Researcher: The target is the rod shape-determining protein MreC from Lactiplantibacillus.

Target sequence: MTIISVGDRVTYPSVMSAGQLIIAGGVGKVVEIKPDLFGKSSRRIAVVEASGRKFEIFISALSQVN

Starting antibody Fv, numbered sequentially along each chain: VH: EVQLVQSGAEVKKPGSSVKVSCKASGYTLTYDYMHWVRQAPGQGLEWIGEIDAEDGETKYNQKFKDRATLTVDKSTSTAYMELSSLRSEDTAVYYCARDSPYLAYLGMAVWGQGTLVTVSS VL: DIQMTQSPSSVSASVGDRVTITCKASQSISDYLAWYQQKPGKSPKLLIYKANNLFSGVPSRFSDSGSGTDFTLTISSLQPEDFATYFCQQQYSLPLTFGGGTKVEIK

The two are predicted to dock like this:
């Protein structure tokens, strides 16, 4: 069983919204894992660092890099 | 292109109910958070609630908890908002709006065109 | 509930002017703030998310600053298409709440 943890290298998808590219997909490092904000959802969120930037992405969108 | 297309304007009497539809086109409505927001004439925006399109989990603004019902029909990619026990104060444009299934806290990037609901006796 | 207070409620400005709009949260919301633009008869459009992140396709004349409780939206050189009402919105806790709006009008 594979669990995404702080320190893992992960691939993340390109993210599109309203016909616009928001982030180009790539490989990054998980620097934090946290629950969604109080009362918003049961989903888990990773803070991913890639190319000098950080972004918050649902863990379900990530895959580990071996 | 992702679009949200809402049902047409409604005129309702006090005490009745309205059900507004919001059909997603250009994608299948899964994993999205769908929000419902209303705007009374000349007023600001008021959040009614949200539904997780994947599992049907709902959260409501306490103000609407006893009168609002949010649902999703995955087979037709359509979200619904039903508001019961209508009053004249419920006259507003009702919007559906989509949050990202991937990035957390992107905000409501895609909005429906709005549905005017007029409640008058 | 977290109250969002915008000021001013309206501003009269000319094309080329620098316009600033403030938004104050009743408690800290960290950087979980979005800004929307709404033109008459239209649905809102997302401008800025999670504070300092310009939504793709939004002109670079739009920016924001602040964190915690005090946020500012700036339009550096107002264009004809920028006459609209602007709303802030907190994404920190439910219920999600919006500021009362700031109408930017032609002088």
């Amino acid at each position: 069983m594979t669990i995404i943890s702080v320190g893992d290298r992960v691939t993340y998808p390109s993210v599109m919204s309203a016909g616009q590219l928001i982030i180009a997909g790539g490989v990054g490092k998980v620097v934090e894992i946290k629950p969604d904000l109080f009362g918003k959802s049961s989903r888990r969120i990773a803070v991913v660092e890639a190319s000098g930037r950080k972004f918050e992405i649902f863990i379900s969108a990530l895959s580990q890099v071996n | 292109e992702v679009q949200l297309v809402q049902s047409g304007a409604e005129v309702k009497k006090p005490g009745s109910s309205v059900k507004v539809s919001c059909k997603a086109s250009g994608y299948t409505l899964t994993y999205d958070y769908m929000h419902w927001v209303r705007q009374a004439p000349g007023q600001g925006l008021e959040w009614i609630g949200e539904i997780d399109a994947e599992d049907g989990e709902t959260k409501y603004n306490q103000k609407f908890k006893d009168r609002a019902t949010l649902t999703v029909d995955k087979s037709t990619s359509t979200a619904y908002m039903e508001l019961s026990s209508l009053r004249s104060e419920d006259t507003a444009v009702y919007y559906c709006a989509r949050d990202s299934p991937y990035l957390a806290y992107l905000g409501m990037a895609v909005w429906g065109q709005g549905t005017l609901v007029t409640v008058s006796s | 509930d977290i109250q969002m207070t915008q000021s001013p409620s309206s501003v009269s400005a000319s094309v080329g002017d620098r316009v600033t709009i403030t938004c104050k949260a009743s408690q800290s919301i960290s950087d979980y703030l979005a800004w929307y633009q709404q033109k008459p008869g239209k649905s809102p459009k997302l401008l800025i998310y999670k504070a300092n992140n310009l939504f793709s396709g939004v002109p670079s004349r739009f920016s924001d600053s602040g964190s915690g409780t005090d946020f500012t939206l700036t339009i550096s050189s107002l264009q004809p298409e920028d006459f609209a009402t602007y709303f802030c919105q907190q994404q920190y806790s439910l219920p999600l709440t919006f500021g009362g709006g700031t109408k930017v009008e032609i002088k």

Modeller: All structures and outcomes here are computed rather than measured, with effects on binding inferred by scoring the interfaces of predicted complexes.

Researcher: The first step is VL glutamine 91 to aspartate, in CDR-L3. How does it fare?

Modeller: It is level with the starting design by the score. Glutamine only grazes the target's Leu37 and Lys40, whereas aspartate forms a salt bridge and a backbone hydrogen bond with Lys40. The charges suit each other, but that brings no clear gain here, and the starting design remains the current lead.

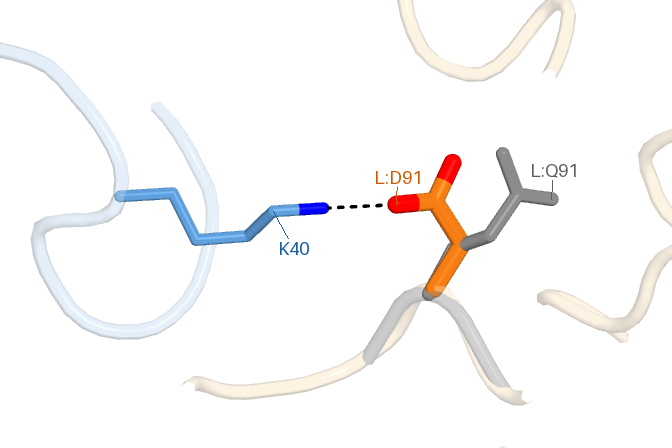
VL glutamine 91 to aspartate, with the old side chain in gray, the new one in orange and target Lys40 in blue. Throughout, dashed lines are the polar contacts of just the one model drawn; only those that persist from model to model count as bonds in the text.

Researcher: What about VL tyrosine 32 to phenylalanine, in CDR-L1?

Modeller: That is inferior by the score, so tyrosine stays. It lies against target Leu37 and Glu56 and hydrogen-bonds to Lys34 and Glu56. Phenylalanine lacks the hydroxyl for those bonds, which may explain the decline, though the mutant's pose is too uncertain to confirm it.

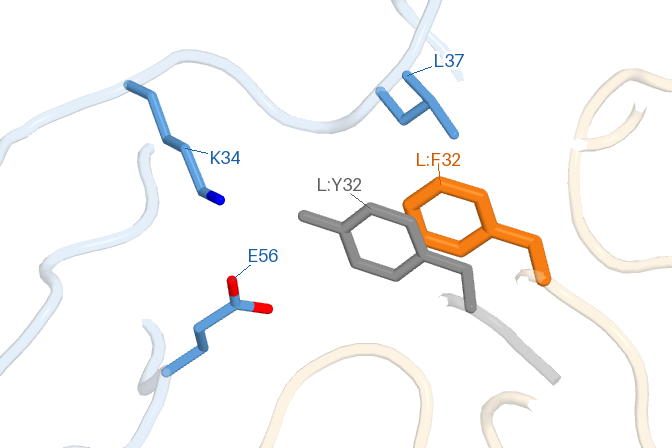
VL tyrosine 32 to phenylalanine, with target Lys34, Leu37 and Glu56.

Researcher: And VH leucine 103 to methionine, in CDR-H3?

Modeller: The score is essentially unchanged, and the mutation is not kept. Leucine sits against a hydrophobic patch of target Val15, Ile22 and Phe55, while methionine touches Val15 and Ile23. VH Leu106 picks up target Ile22, but VL Lys50 stops packing against target Glu56, so this looks like an even trade.

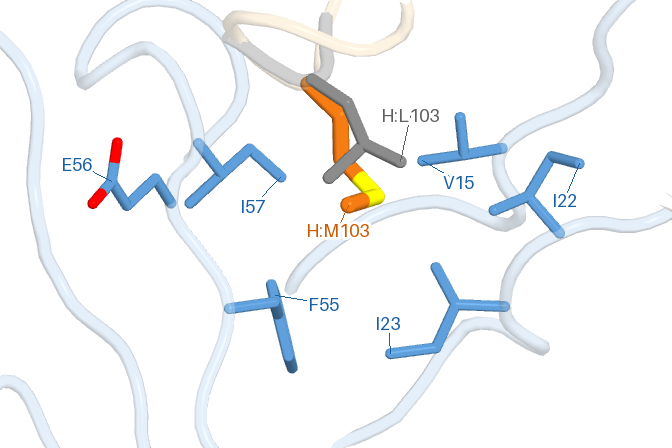
VH leucine 103 to methionine, with target residues including Val15, Ile22, Ile23 and Phe55.

Researcher: In the same loop, what does VH serine 100 to leucine do?

Modeller: It ties with the current lead, so serine stays. Serine only brushes target Val15 and Phe58, and the larger, nonpolar leucine reaches Val15, Ser17 and Ile22. Other contacts appear too, including a hydrogen bond from VH Tyr33 to target Asp36. However, VH Val110 and VL Phe55 both lose target Ala18, perhaps cancelling the gains.

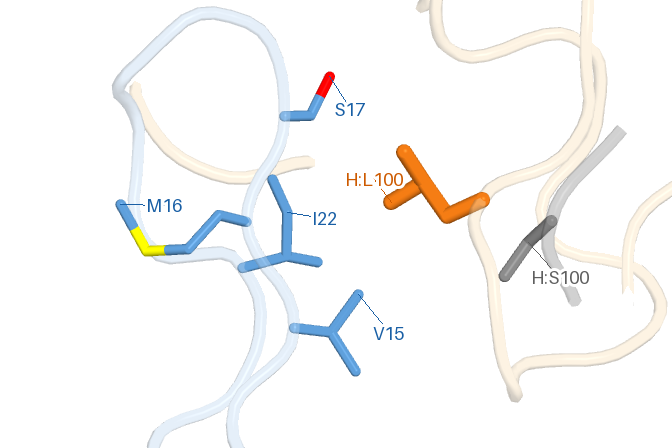
VH serine 100 to leucine, with target Val15, Met16, Ser17 and Ile22.

Researcher: How does VH leucine 103 to arginine compare?

Modeller: By the score it is inferior, and it is dropped. Arginine cannot be placed reliably, so its contacts are unknown. A charged side chain is probably a poor partner for target Val15, Ile22 and Phe55, the nonpolar surface that leucine covers.

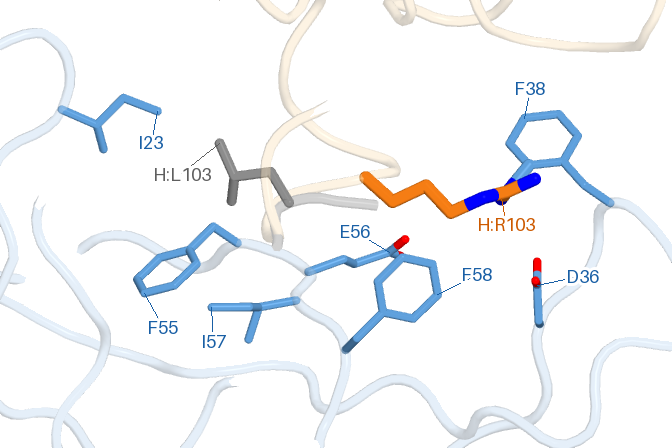
VH leucine 103 to arginine, with target residues including Ile23, Phe55, Glu56 and Ile57.

Researcher: What happens next door, with VH alanine 104 to proline?

Modeller: This mutation is superior by the score and gives a new current lead. Proline keeps alanine's packing against target Ile45, Glu56 and Phe58 and adds Ile57, which VH Leu103 now touches too. Proline has no amide hydrogen, and the backbone hydrogen bond with target Glu56 disappears. That glutamate also loses its hydrogen bond from VL Tyr32 and its packing with VL Lys50. A closer fit along the target strand, and possibly a stiffer loop, seem to outweigh those losses.

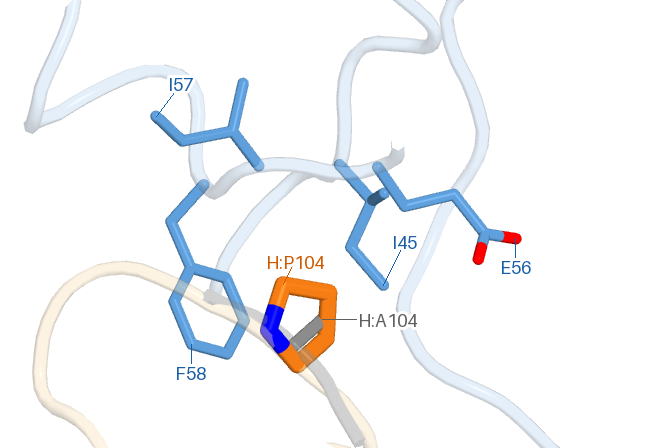
VH alanine 104 to proline, with target Ile45, Glu56, Ile57 and Phe58.

Researcher: On that background, how does VH tyrosine 33 to serine, in CDR-H1, turn out?

Modeller: It scores about the same, and tyrosine is retained. The tyrosine rests on target Ser41 and Arg43 and hydrogen-bonds to the Lys40 backbone, while serine hardly reaches Arg43. Other losses include the salt bridge from VH Asp52 to target Arg43, although VL Leu94 gains target Phe38. The contacts don't explain why this costs so little.

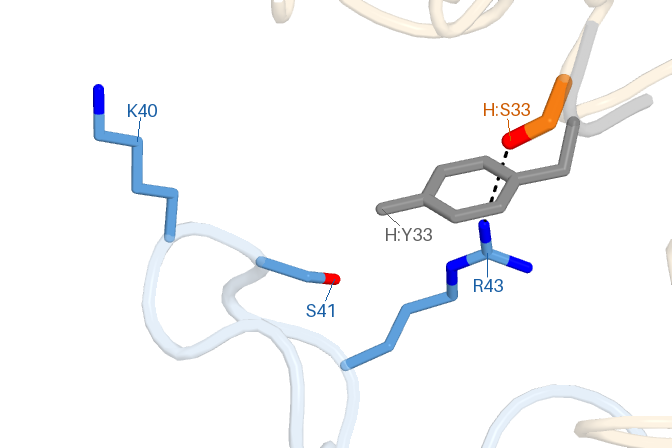
VH tyrosine 33 to serine, with target Lys40, Ser41 and Arg43.

Researcher: And its neighbour, VH aspartate 32 to tyrosine?

Modeller: Neither superior nor inferior, so the current lead stands. Aspartate skims target Arg43, and tyrosine finds no lasting partner. Elsewhere, VH Tyr102 gains target Ile57 and VH Leu103 gains target Ile23, while VH Tyr33 slips off target Arg43.

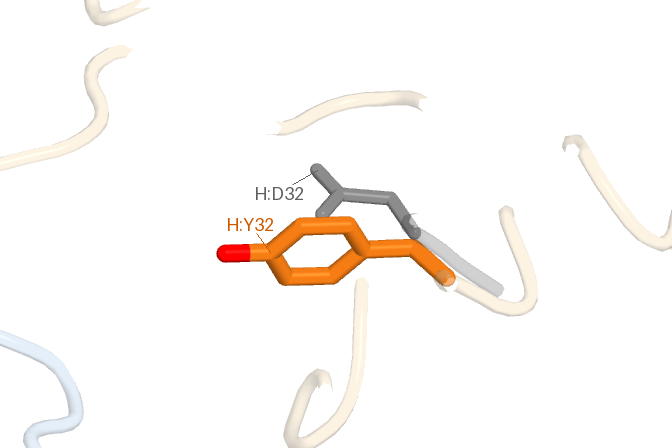
VH aspartate 32 to tyrosine, with no target residue near enough to draw.

Researcher: What comes of VH aspartate 52 to glutamate, in CDR-H2?

Modeller: The score holds steady, and aspartate stays. Glutamate keeps the charge on a longer side chain, but loses the salt bridge to target Arg43 and makes no stable replacement. That suggests the bridge contributes little to predicted binding.

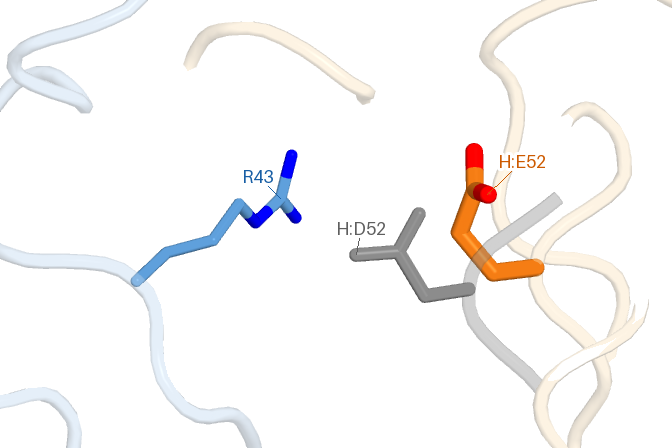
VH aspartate 52 to glutamate, with target Arg43.

Researcher: This step repeats VL glutamine 91 to aspartate, now alongside VH Pro104. What is the result?

Modeller: It is superior by the score and is carried forward. Glutamine's faint contact with target Lys40 again gives way to a salt bridge and a backbone hydrogen bond. This time VH Leu103 also gains target Ile23, and VH Leu106 gains target Ile22. The same charge pair was neutral before, so its benefit appears to depend on the proline-containing loop.

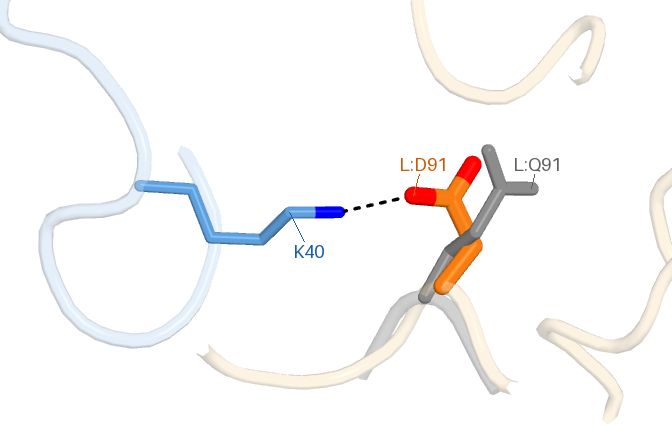
VL glutamine 91 to aspartate, with target Lys40.

Researcher: How about VH glutamate 54 to tyrosine, in CDR-H2?

Modeller: It makes no real difference to the score and is left out. Neither side chain holds a contact with the target, which is probably why swapping an acid for an aromatic ring matters so little.

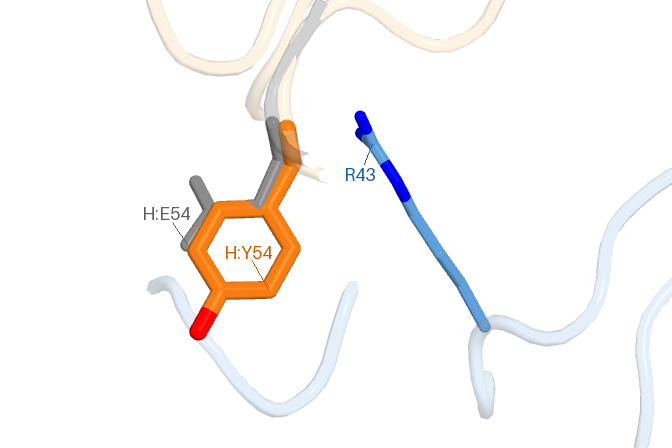
VH glutamate 54 to tyrosine, with target Arg43.

Researcher: And VH tyrosine 31 to glutamine, in CDR-H1?

Modeller: That is on a par with the current lead, which keeps its tyrosine. Both residues hydrogen-bond to target Arg43 through their own backbone, so the side chain seems secondary. VH Leu103 loses target Ile23 without evident cost.

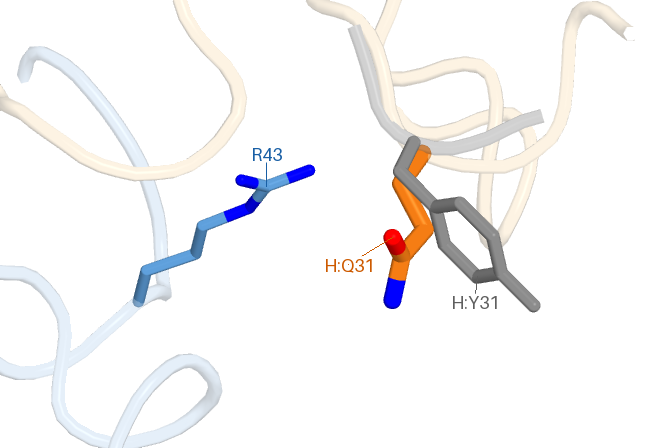
VH tyrosine 31 to glutamine, with target Arg43.

Researcher: What does VH leucine 103 to methionine do with VH Pro104 and VL Asp91 in place?

Modeller: The score rates it superior, and it joins the current lead. Methionine keeps leucine's contacts with target Val15, Ile22, Ile23 and Ile57 and adds Phe55, while VL Tyr92 gains target Leu37. Earlier, methionine merely exchanged contacts. Here its flexible chain spans the whole patch, plausibly because the intervening mutations seat the loop differently.

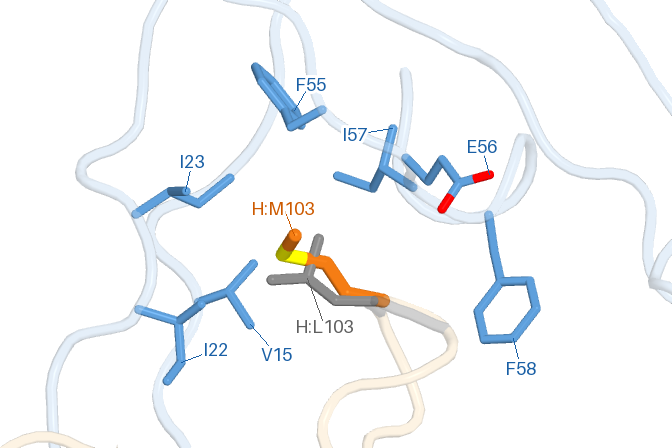
VH leucine 103 to methionine, with target residues including Val15, Ile22, Ile23, Phe55 and Ile57.

Researcher: How does VH tyrosine 105 to methionine, also in CDR-H3, fare?

Modeller: It is far inferior by the score and is discarded. Tyrosine hydrogen-bonds to target Asp36 and the Leu37 backbone, and lies against Leu37, Ile45 and Glu56. Methionine retains only the Leu37 packing, and the salt bridge from VL Lys50 to target Glu56 goes too. The site appears to need both a broad ring and a polar tip, though this mutation cannot separate the two.

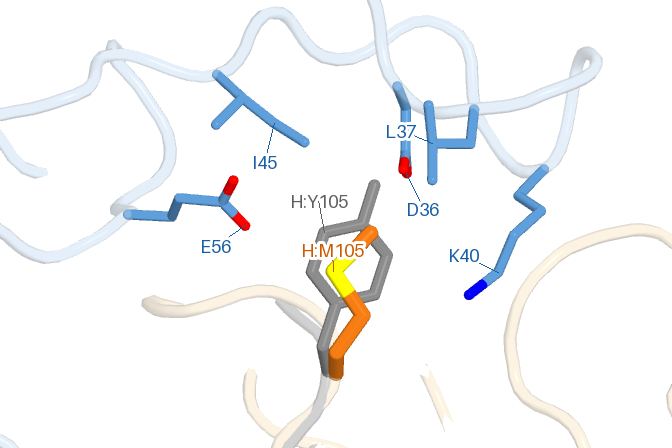
VH tyrosine 105 to methionine, with target Asp36, Leu37, Lys40, Ile45 and Glu56.

Researcher: What about VH methionine 103 to phenylalanine?

Modeller: Phenylalanine is inferior by the score, so methionine stays. The ring keeps target Val15, Ile23, Phe55 and Ile57 but misses Ile22, which VH Leu106 also loses. VH Tyr102 shifts from target Val15 to Pro13, and VH Val110 leaves target Ala18, although VL Leu94 gains target Gly39. The rigid ring probably unsettles the packing around it.

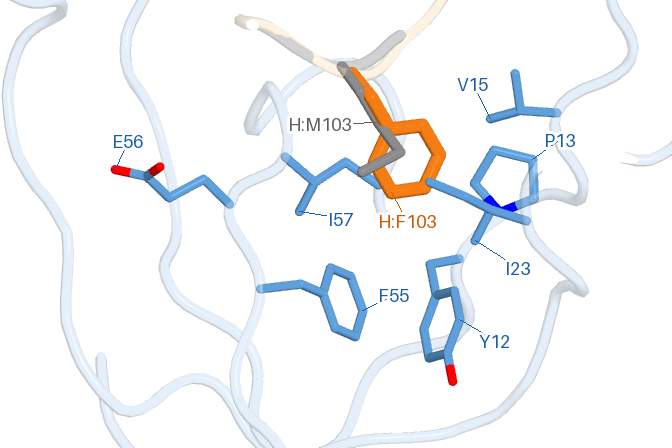
VH methionine 103 to phenylalanine, with target residues including Pro13, Val15, Ile23, Phe55 and Ile57.

Researcher: Which design is best overall?

Modeller: The one combining VH alanine 104 to proline, VL glutamine 91 to aspartate and VH leucine 103 to methionine. It is far superior to the start by the score, and its interface is predicted with moderate confidence.

Final design: VH: EVQLVQSGAEVKKPGSSVKVSCKASGYTLTYDYMHWVRQAPGQGLEWIGEIDAEDGETKYNQKFKDRATLTVDKSTSTAYMELSSLRSEDTAVYYCARDSPYMPYLGMAVWGQGTLVTVSS VL: DIQMTQSPSSVSASVGDRVTITCKASQSISDYLAWYQQKPGKSPKLLIYKANNLFSGVPSRFSDSGSGTDFTLTISSLQPEDFATYFCQQDYSLPLTFGGGTKVEIK

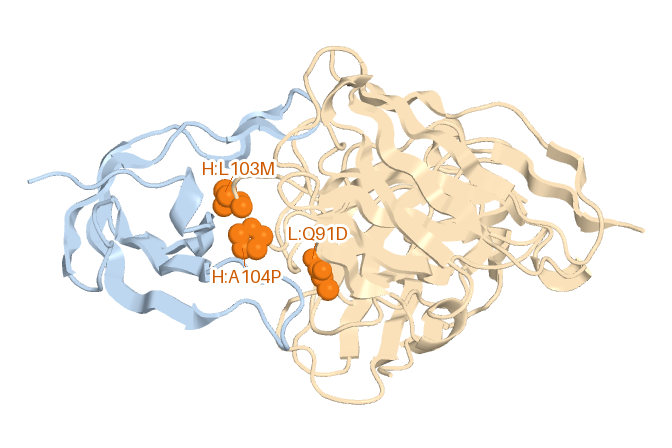
The whole final complex, with the target in pale blue, the binder in pale orange and the side chains that differ from the start as orange spheres.

Researcher: So what does this target want from a binder?

Modeller: The predictions favor an interface carried by CDR-H3 against the target's strands. That means a flexible hydrophobic side chain at VH 103 for the patch around target Val15, Ile22 and Phe55, proline at VH 104 against target Glu56 to Phe58, and tyrosine at VH 105 for target Asp36 and Leu37. Around that core, they favor tyrosine at VL 32 near target Glu56 and aspartate at VL 91 opposite target Lys40.

They argue against arginine or phenylalanine at VH 103, removing the hydroxyl of VL Tyr32 and, above all, giving up the ring and hydrogen bonds of VH Tyr105. The CDR-H1 and CDR-H2 mutations near target Arg43 change little. Context also counts: VL Asp91 and VH Met103 improve predicted binding only in designs that already carry VH Pro104, so a neutral mutation can be worth revisiting once the core changes.